# Fitting a helical minibinder to a proteophosphoglycan

This site on a proteophosphoglycan from Gammaproteobacteria posed a problem of mixed chemistry. Nonpolar side chains from helix and loop lay alongside arginines, a histidine and backbone groups able to form hydrogen bonds. Burying nonpolar surface is generally favorable, whereas taking water from a polar group is costly unless a new partner replaces it.

Target sequence: MDMVIARDGTWYHEGKPIRRPAMVQLFSSILLREDEEYFLVTPIEKVRIQVEDCPFLATQMEIYQTEGGQSIVFTTNTEEMVTVDSKHPIEVGSIGAENEPHPILHVRNGLNALINRAVFYRLVEAAEEIKLDGKGILGVWSEGSFFKLGQVE

Starting 65-residue minibinder: MKMSFSEFYYKFRGDKKILREKLSENMDLEDLKEAFDQIIEFDDPDVLKIILEIYAEKKEKKKRR

Predicted complex (target, then binder):
Amino acid sequence: MDMVIARDGTWYHEGKPIRRPAMVQLFSSILLREDEEYFLVTPIEKVRIQVEDCPFLATQMEIYQTEGGQSIVFTTNTEEMVTVDSKHPIEVGSIGAENEPHPILHVRNGLNALINRAVFYRLVEAAEEIKLDGKGILGVWSEGSFFKLGQVE
Amino acid sequence: MKMSFSEFYYKFRGDKKILREKLSENMDLEDLKEAFDQIIEFDDPDVLKIILEIYAEKKEKKKRR
Repeated sequence: MDMVIARDGTWYHEGKPIRRPAMVQLFSSILLREDEEYFLVTPIEKVRIQVEDCPFLATQMEIYQTEGGQSIVFTTNTEEMVTVDSKHPIEVGSIGAENEPHPILHVRNGLNALINRAVFYRLVEAAEEIKLDGKGILGVWSEGSFFKLGQVE
Repeated sequence: MKMSFSEFYYKFRGDKKILREKLSENMDLEDLKEAFDQIIEFDDPDVLKIILEIYAEKKEKKKRR
């Protein structure tokens, strides 16, 4: 099937964007990742699709103070809300020759969201530094766990 | 002449129960595969679900024979 999820989260079928959010949400609900390949799984068939980076894009972030401490919640372009915890970690990798940050959020079942650049900068602004083994680690607390965003010398 | 998926869709889209009945009565597994690809272009998630449900139902009945 000629289906592509672009880096910005837009779904294209035969080069045309799928415009209705409910259609994208339906397709996202049947999305499956196996290793580095992505499929739509239906009663009709298991169809391979292309994903340029991550299948989701985290476009909004809210930080809450709860009785259990801080909780960070992302909202994806597919309107899925994801609370950052040990099962839905933030991981910041590197991409390209310049080692630019590649921040991703685990949404479910190996499916990740790319954290939008503006949202990532806001996340970094909310970050704390802690010392671990003599090194400064920049990160955020959520649901009682600490998630590294980077290392401060 | 046998009516196509698009003809059923535009004729009966005002009543999803009737549309489901007509698709179920008139479309075999191969017809439903073609309808699945066509419905993406119509951008109608409710009818997409109907197509998938009918397909699964017909596929299950075929296995029991």

All structures and binding effects described here were computed, and experiments might show otherwise.

The binder met the target with helices 3 and 4 and the loop between them. Each mutant was made from and compared with the reference, the best design up to that point.

## F36I

F36I was predicted to diminish binding sharply. In helix 3, the binder's F36 had rested against target M1, T42 and I44, but the mutant could not be placed reliably. Isoleucine is shorter and branches next to the backbone, which may have fitted this helical position poorly. The starting design remained the reference.

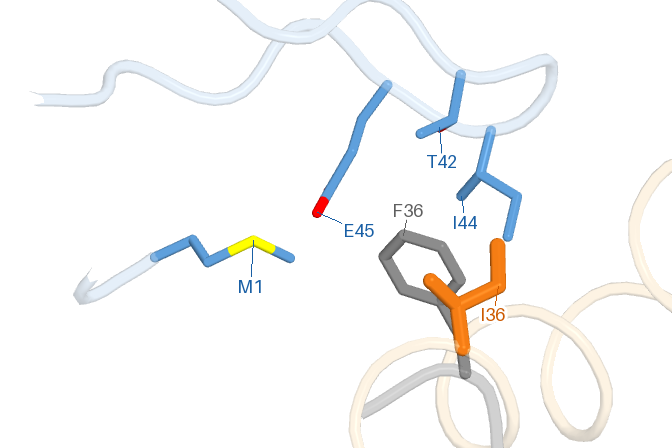
F36I near target M1, T42 and I44, with the old side chain in gray, the new one in orange and target residues in blue. The close-ups each come from a single predicted structure, whose polar contacts are dashed; the description keeps to bonds found in a majority of the models.

## D43K

With D43K, the modelled interface deteriorated greatly, and the replacement was dropped. The binder's loop residue D43 had lain against target R20, hydrogen bonding to that residue's backbone and also through its own. No dependable binding geometry remained. Lysine cannot accept side-chain hydrogen bonds, and its positive charge probably suited the neighborhood of target R19 and R20 badly.

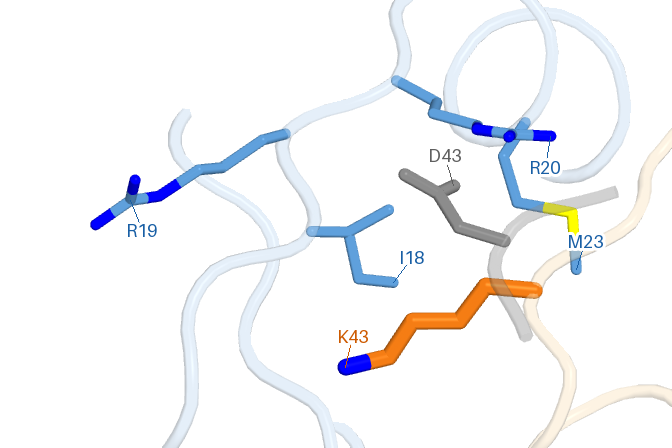
D43K beside target I18, R19, R20 and M23.

## E41R+P45D+L52Q+A56E

A large predicted loss of binding followed E41R+P45D+L52Q+A56E, so the reference stood. Binder E41 had hydrogen bonded to target H13, while P45 had touched target A22 and M23. Binder L52 and A56 had together covered target P43 and I44. The mutant found no convincing position, perhaps because polar groups now faced nonpolar surface, although no single replacement could be blamed.

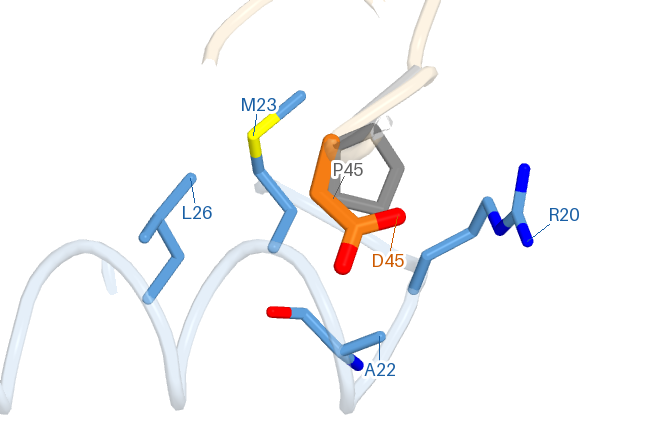
P45D, laid onto the earlier design's pose, near target R20, A22, M23 and L26.

## P45N

P45N alone was expected to diminish binding severely and was discarded. Proline, near the start of binder helix 4, had offered a compact nonpolar ring to target A22 and M23. With asparagine, the binder's placement became uncertain. Its amide may have lacked hydrogen-bond partners on that surface.

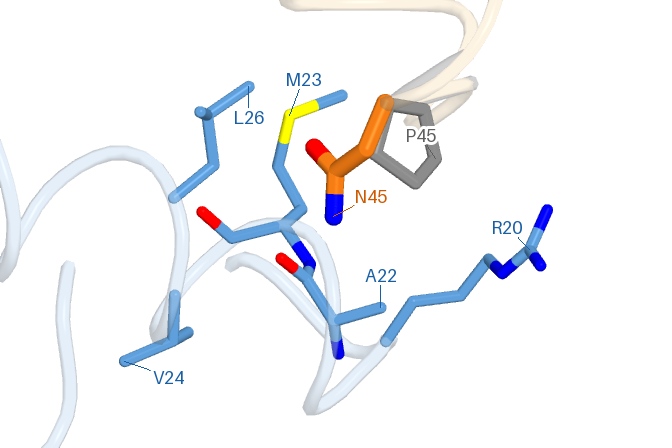
P45N, superimposed on the earlier design's pose, near target A22, M23 and L26.

## L32I+D37K+Y55F+A56S

The modelled interface deteriorated markedly with L32I+D37K+Y55F+A56S, and none was kept. Binder Y55 had covered target P43 and I44, with A56 also meeting that proline. Binder L32 had only grazed target I44, as D37 had target M1 and H13. Without a reliable mutant complex, the effects of altered branching, charge and hydroxyl groups could not be separated.

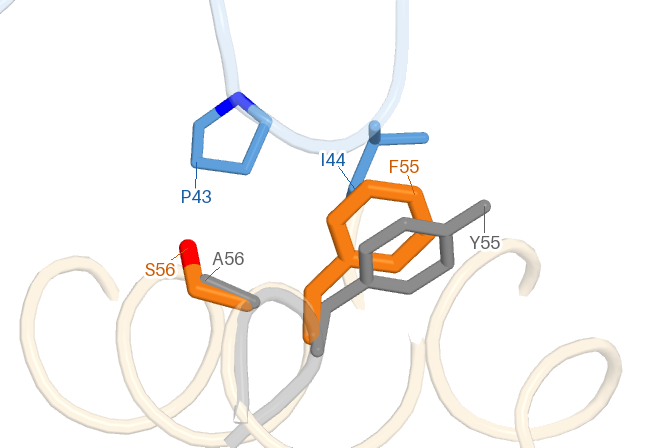
Y55F and A56S, laid onto the earlier design's pose, beside target P43 and I44.

## L52W

L52W was predicted to boost binding, and this mutant became the reference. From binder helix 4, leucine had reached target P43 and I44. Tryptophan kept those contacts and added target L26, I30 and T42, although binder A56 lost touch with target P43. The broad aromatic ring plausibly filled the space between the target's helix and loop more fully.

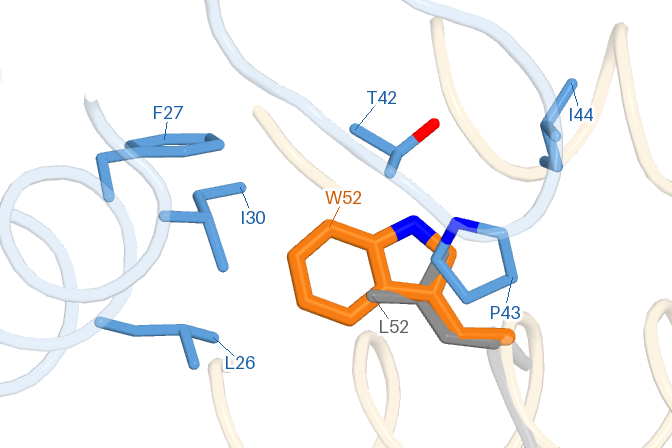
L52W among target L26, I30, T42, P43 and I44.

## W52Y

W52Y diminished predicted binding greatly, so tryptophan stayed. The binder's indole ring had spanned the target from L26 and I30 to T42, P43 and I44, whereas tyrosine gave no trustworthy arrangement. Aromatic character was evidently insufficient, possibly because tyrosine carried a hydroxyl into largely nonpolar surroundings.

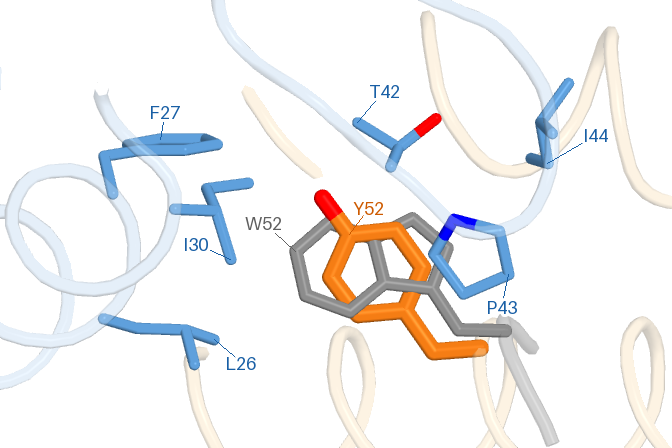
W52Y among target L26, I30, T42, P43 and I44.

## D43E

With D43E, the modelled interface improved, and the replacement was carried forward. Glutamate preserved the interactions with target R20, added a hydrogen bond to the backbone of target R19 and lay against target I18. Binder P45 also gained contact with target L26. The extra methylene probably let the same negative charge reach the target's backbone more comfortably.

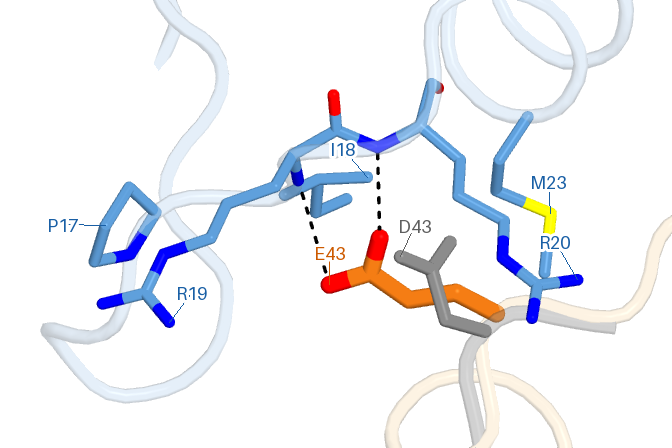
D43E beside target P17, I18, R19 and R20.

## K49Q

K49Q left predicted binding essentially unchanged and was not adopted. In binder helix 4, lysine and glutamine both leaned on target L26. That contact likely depended on the methylene groups they share, with little need for a positive charge.

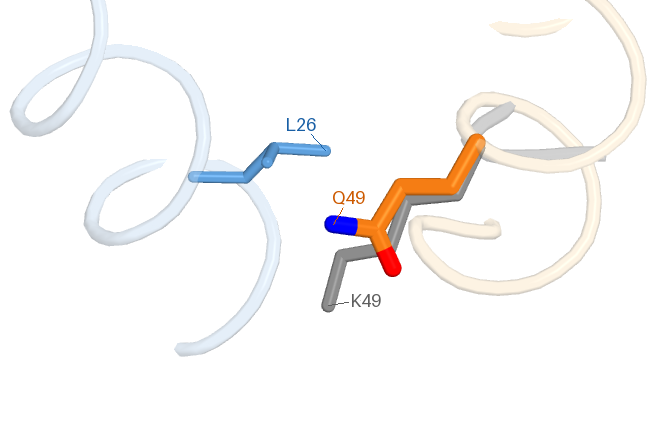
K49Q next to target L26.

## F36V+I40L+E43Q+I51M

Together, F36V+I40L+E43Q+I51M were predicted to diminish binding steeply, and the reference held. Binder V36 only brushed target M1 and I44, where phenylalanine had packed. Q43 lost glutamate's contact with target I18 and its hydrogen bonds to the backbone of target R19 and R20. L40 retained the contacts with target M1, H13 and F27.

Binder M51 settled against target I44 while W52 lost that contact, and binder D37 came near the like charge of target E14. Poorer packing, lost hydrogen bonds and repulsion could each have contributed.

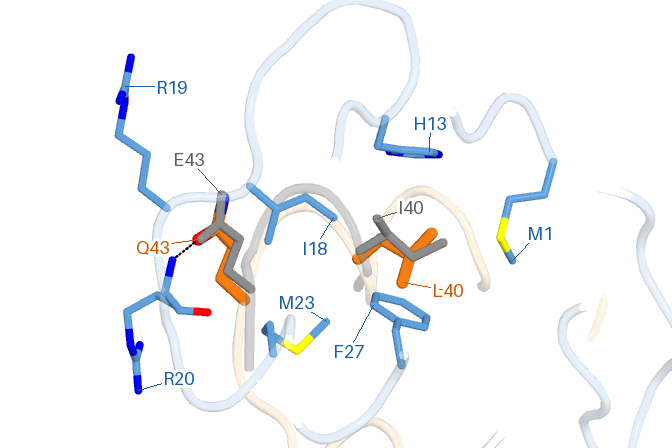
E43Q and I40L with target M1, H13, I18, R19, R20 and F27.

## D44W

The modelled interface deteriorated substantially with D44W, which was set aside. The binder's loop aspartate had skimmed target R20 and M23, and tryptophan skimmed only M23. Binder F36 lost target T42 and binder I40 lost target M1, although E41 no longer sat near the like charge of target E14. These changes suggested that altering the loop had shifted helix 3.

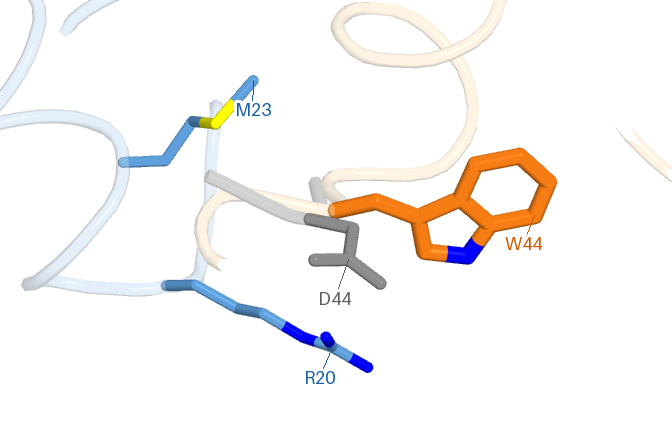
D44W near target R20 and M23.

## W52F

Predicted binding held roughly steady with W52F, and the reference kept tryptophan. Phenylalanine retained target T42, P43 and I44 but no longer reached L26 or I30, while binder I40 gained target M3. Tryptophan's extra reach therefore seemed dispensable here. The result also supported suspicion of tyrosine's hydroxyl, though tyrosine had been tried before D43E was in place.

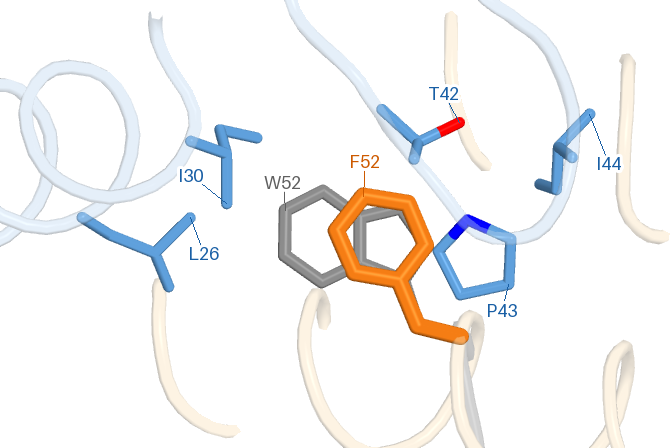
W52F among target L26, I30, T42, P43 and I44.

## I39H+D44E+P45K+I51T

I39H+D44E+P45K+I51T was expected to diminish binding heavily and went no further. Binder P45 had fitted against target A22, M23 and L26. The other contacts had been slight: I39 with target M23, D44 with target R20 and M23, and I51 with target I44. No credible complex emerged. Lysine facing a nonpolar patch was one possible cause, and the loss of the isoleucines another.

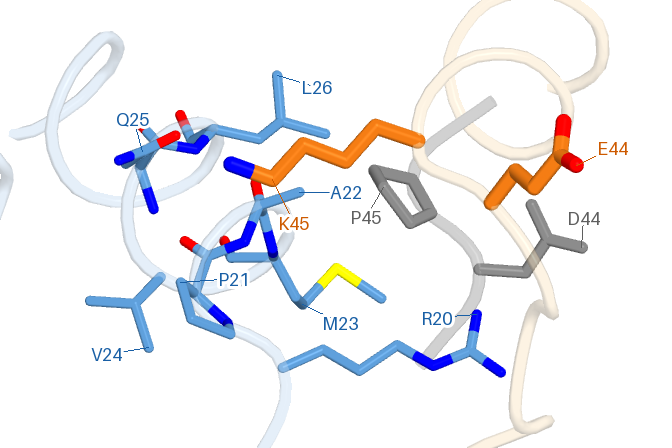
P45K and D44E, overlaid on the earlier design's pose, near target R20, A22, M23 and L26.

## Y9W+F36N+I39A+P45A

With Y9W+F36N+I39A+P45A, the modelled interface improved, and all four entered the reference. Binder A45 kept proline's contacts with target A22, M23 and L26, and A39 still grazed target M23. N36 retained target I44 but gave up M1 and T42. Position 9, in binder helix 1, made no lasting target contact before or after.

Binder A56 regained target P43, while K33 lost target I44 and the backbone of E43 lost its hydrogen bond to target R20. The contacts did not explain the gain, and no replacement could be credited alone.

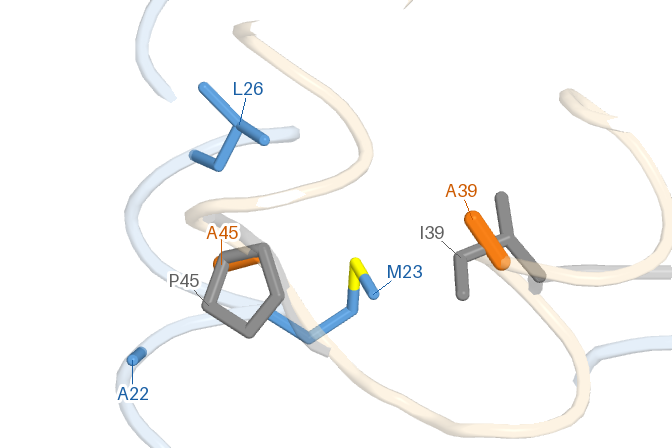
P45A and I39A near target A22, M23 and L26.

## L32N

L32N was predicted to diminish binding drastically, so leucine was retained. Binder L32 had made only glancing contact with target I44, yet the mutant had no well-defined place on the target. So slight a contact hardly explained the loss. Leucine may instead have supported helix 3 within the binder's own fold.

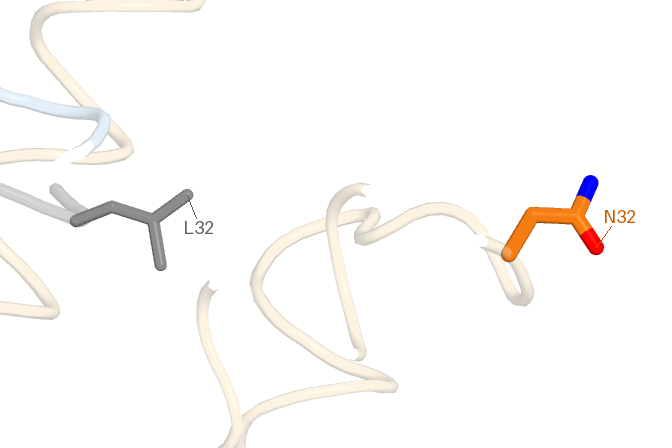
L32N, laid onto the earlier design's pose, with no target residue close enough to draw.

## I18K

I18K made little difference to predicted binding and was not carried forward. At this position in binder helix 2, neither isoleucine nor lysine engaged the target steadily, which probably explained why the added charge was tolerated.

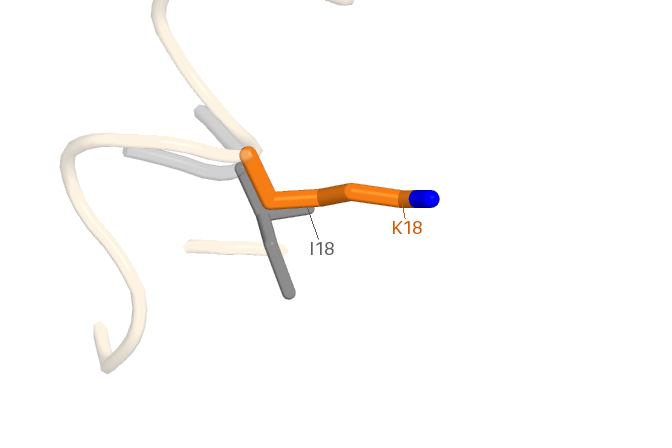
I18K in the binder, with no target residue near enough to show.

## The resulting design

The best design carried Y9W+F36N+I39A+D43E+P45A+L52W. It was predicted to bind far better than the starting design, and its interface was modelled with confidence.

Final sequence: MKMSFSEFWYKFRGDKKILREKLSENMDLEDLKEANDQAIEFEDADVLKIIWEIYAEKKEKKKRR

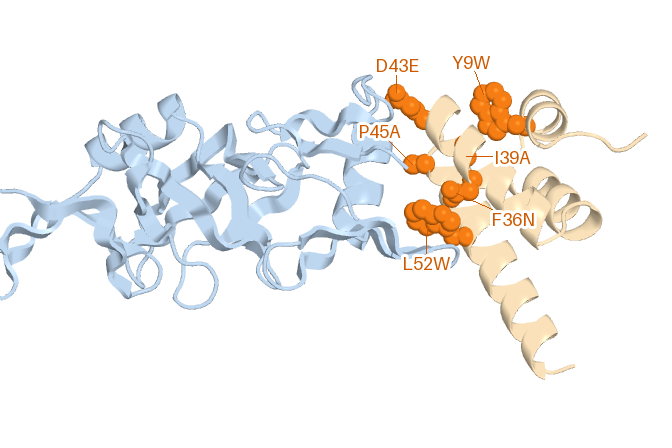
The whole final complex, with the target in pale blue, the binder in pale orange and side chains that differ from the start as orange spheres.

## What this target wants from a binder

The predictions favored a largely nonpolar face on binder helix 4. Position 52 did best with tryptophan or phenylalanine against target T42 and P43. Position 45 suited a compact nonpolar residue, alanine or proline, against target A22, M23 and L26. In the binder's loop, glutamate was preferred at position 43, where it reached the backbone of target R19 and R20.

Binder I40 met target H13 and F27, L48 met target M23, L26 and F27, and Y55 and A56 covered target P43, although none was varied alone. Position 49 accepted lysine or glutamine. Position 36 did not strictly need a ring, since asparagine served alongside other replacements.

The predictions disfavored lysine at binder position 43, tyrosine at 52, polar residues at 45 and beta-branched residues at 36, the last two judged partly from combined replacements. They also favored leaving L32 and D44 in place, as even residues with little target contact could be costly to replace.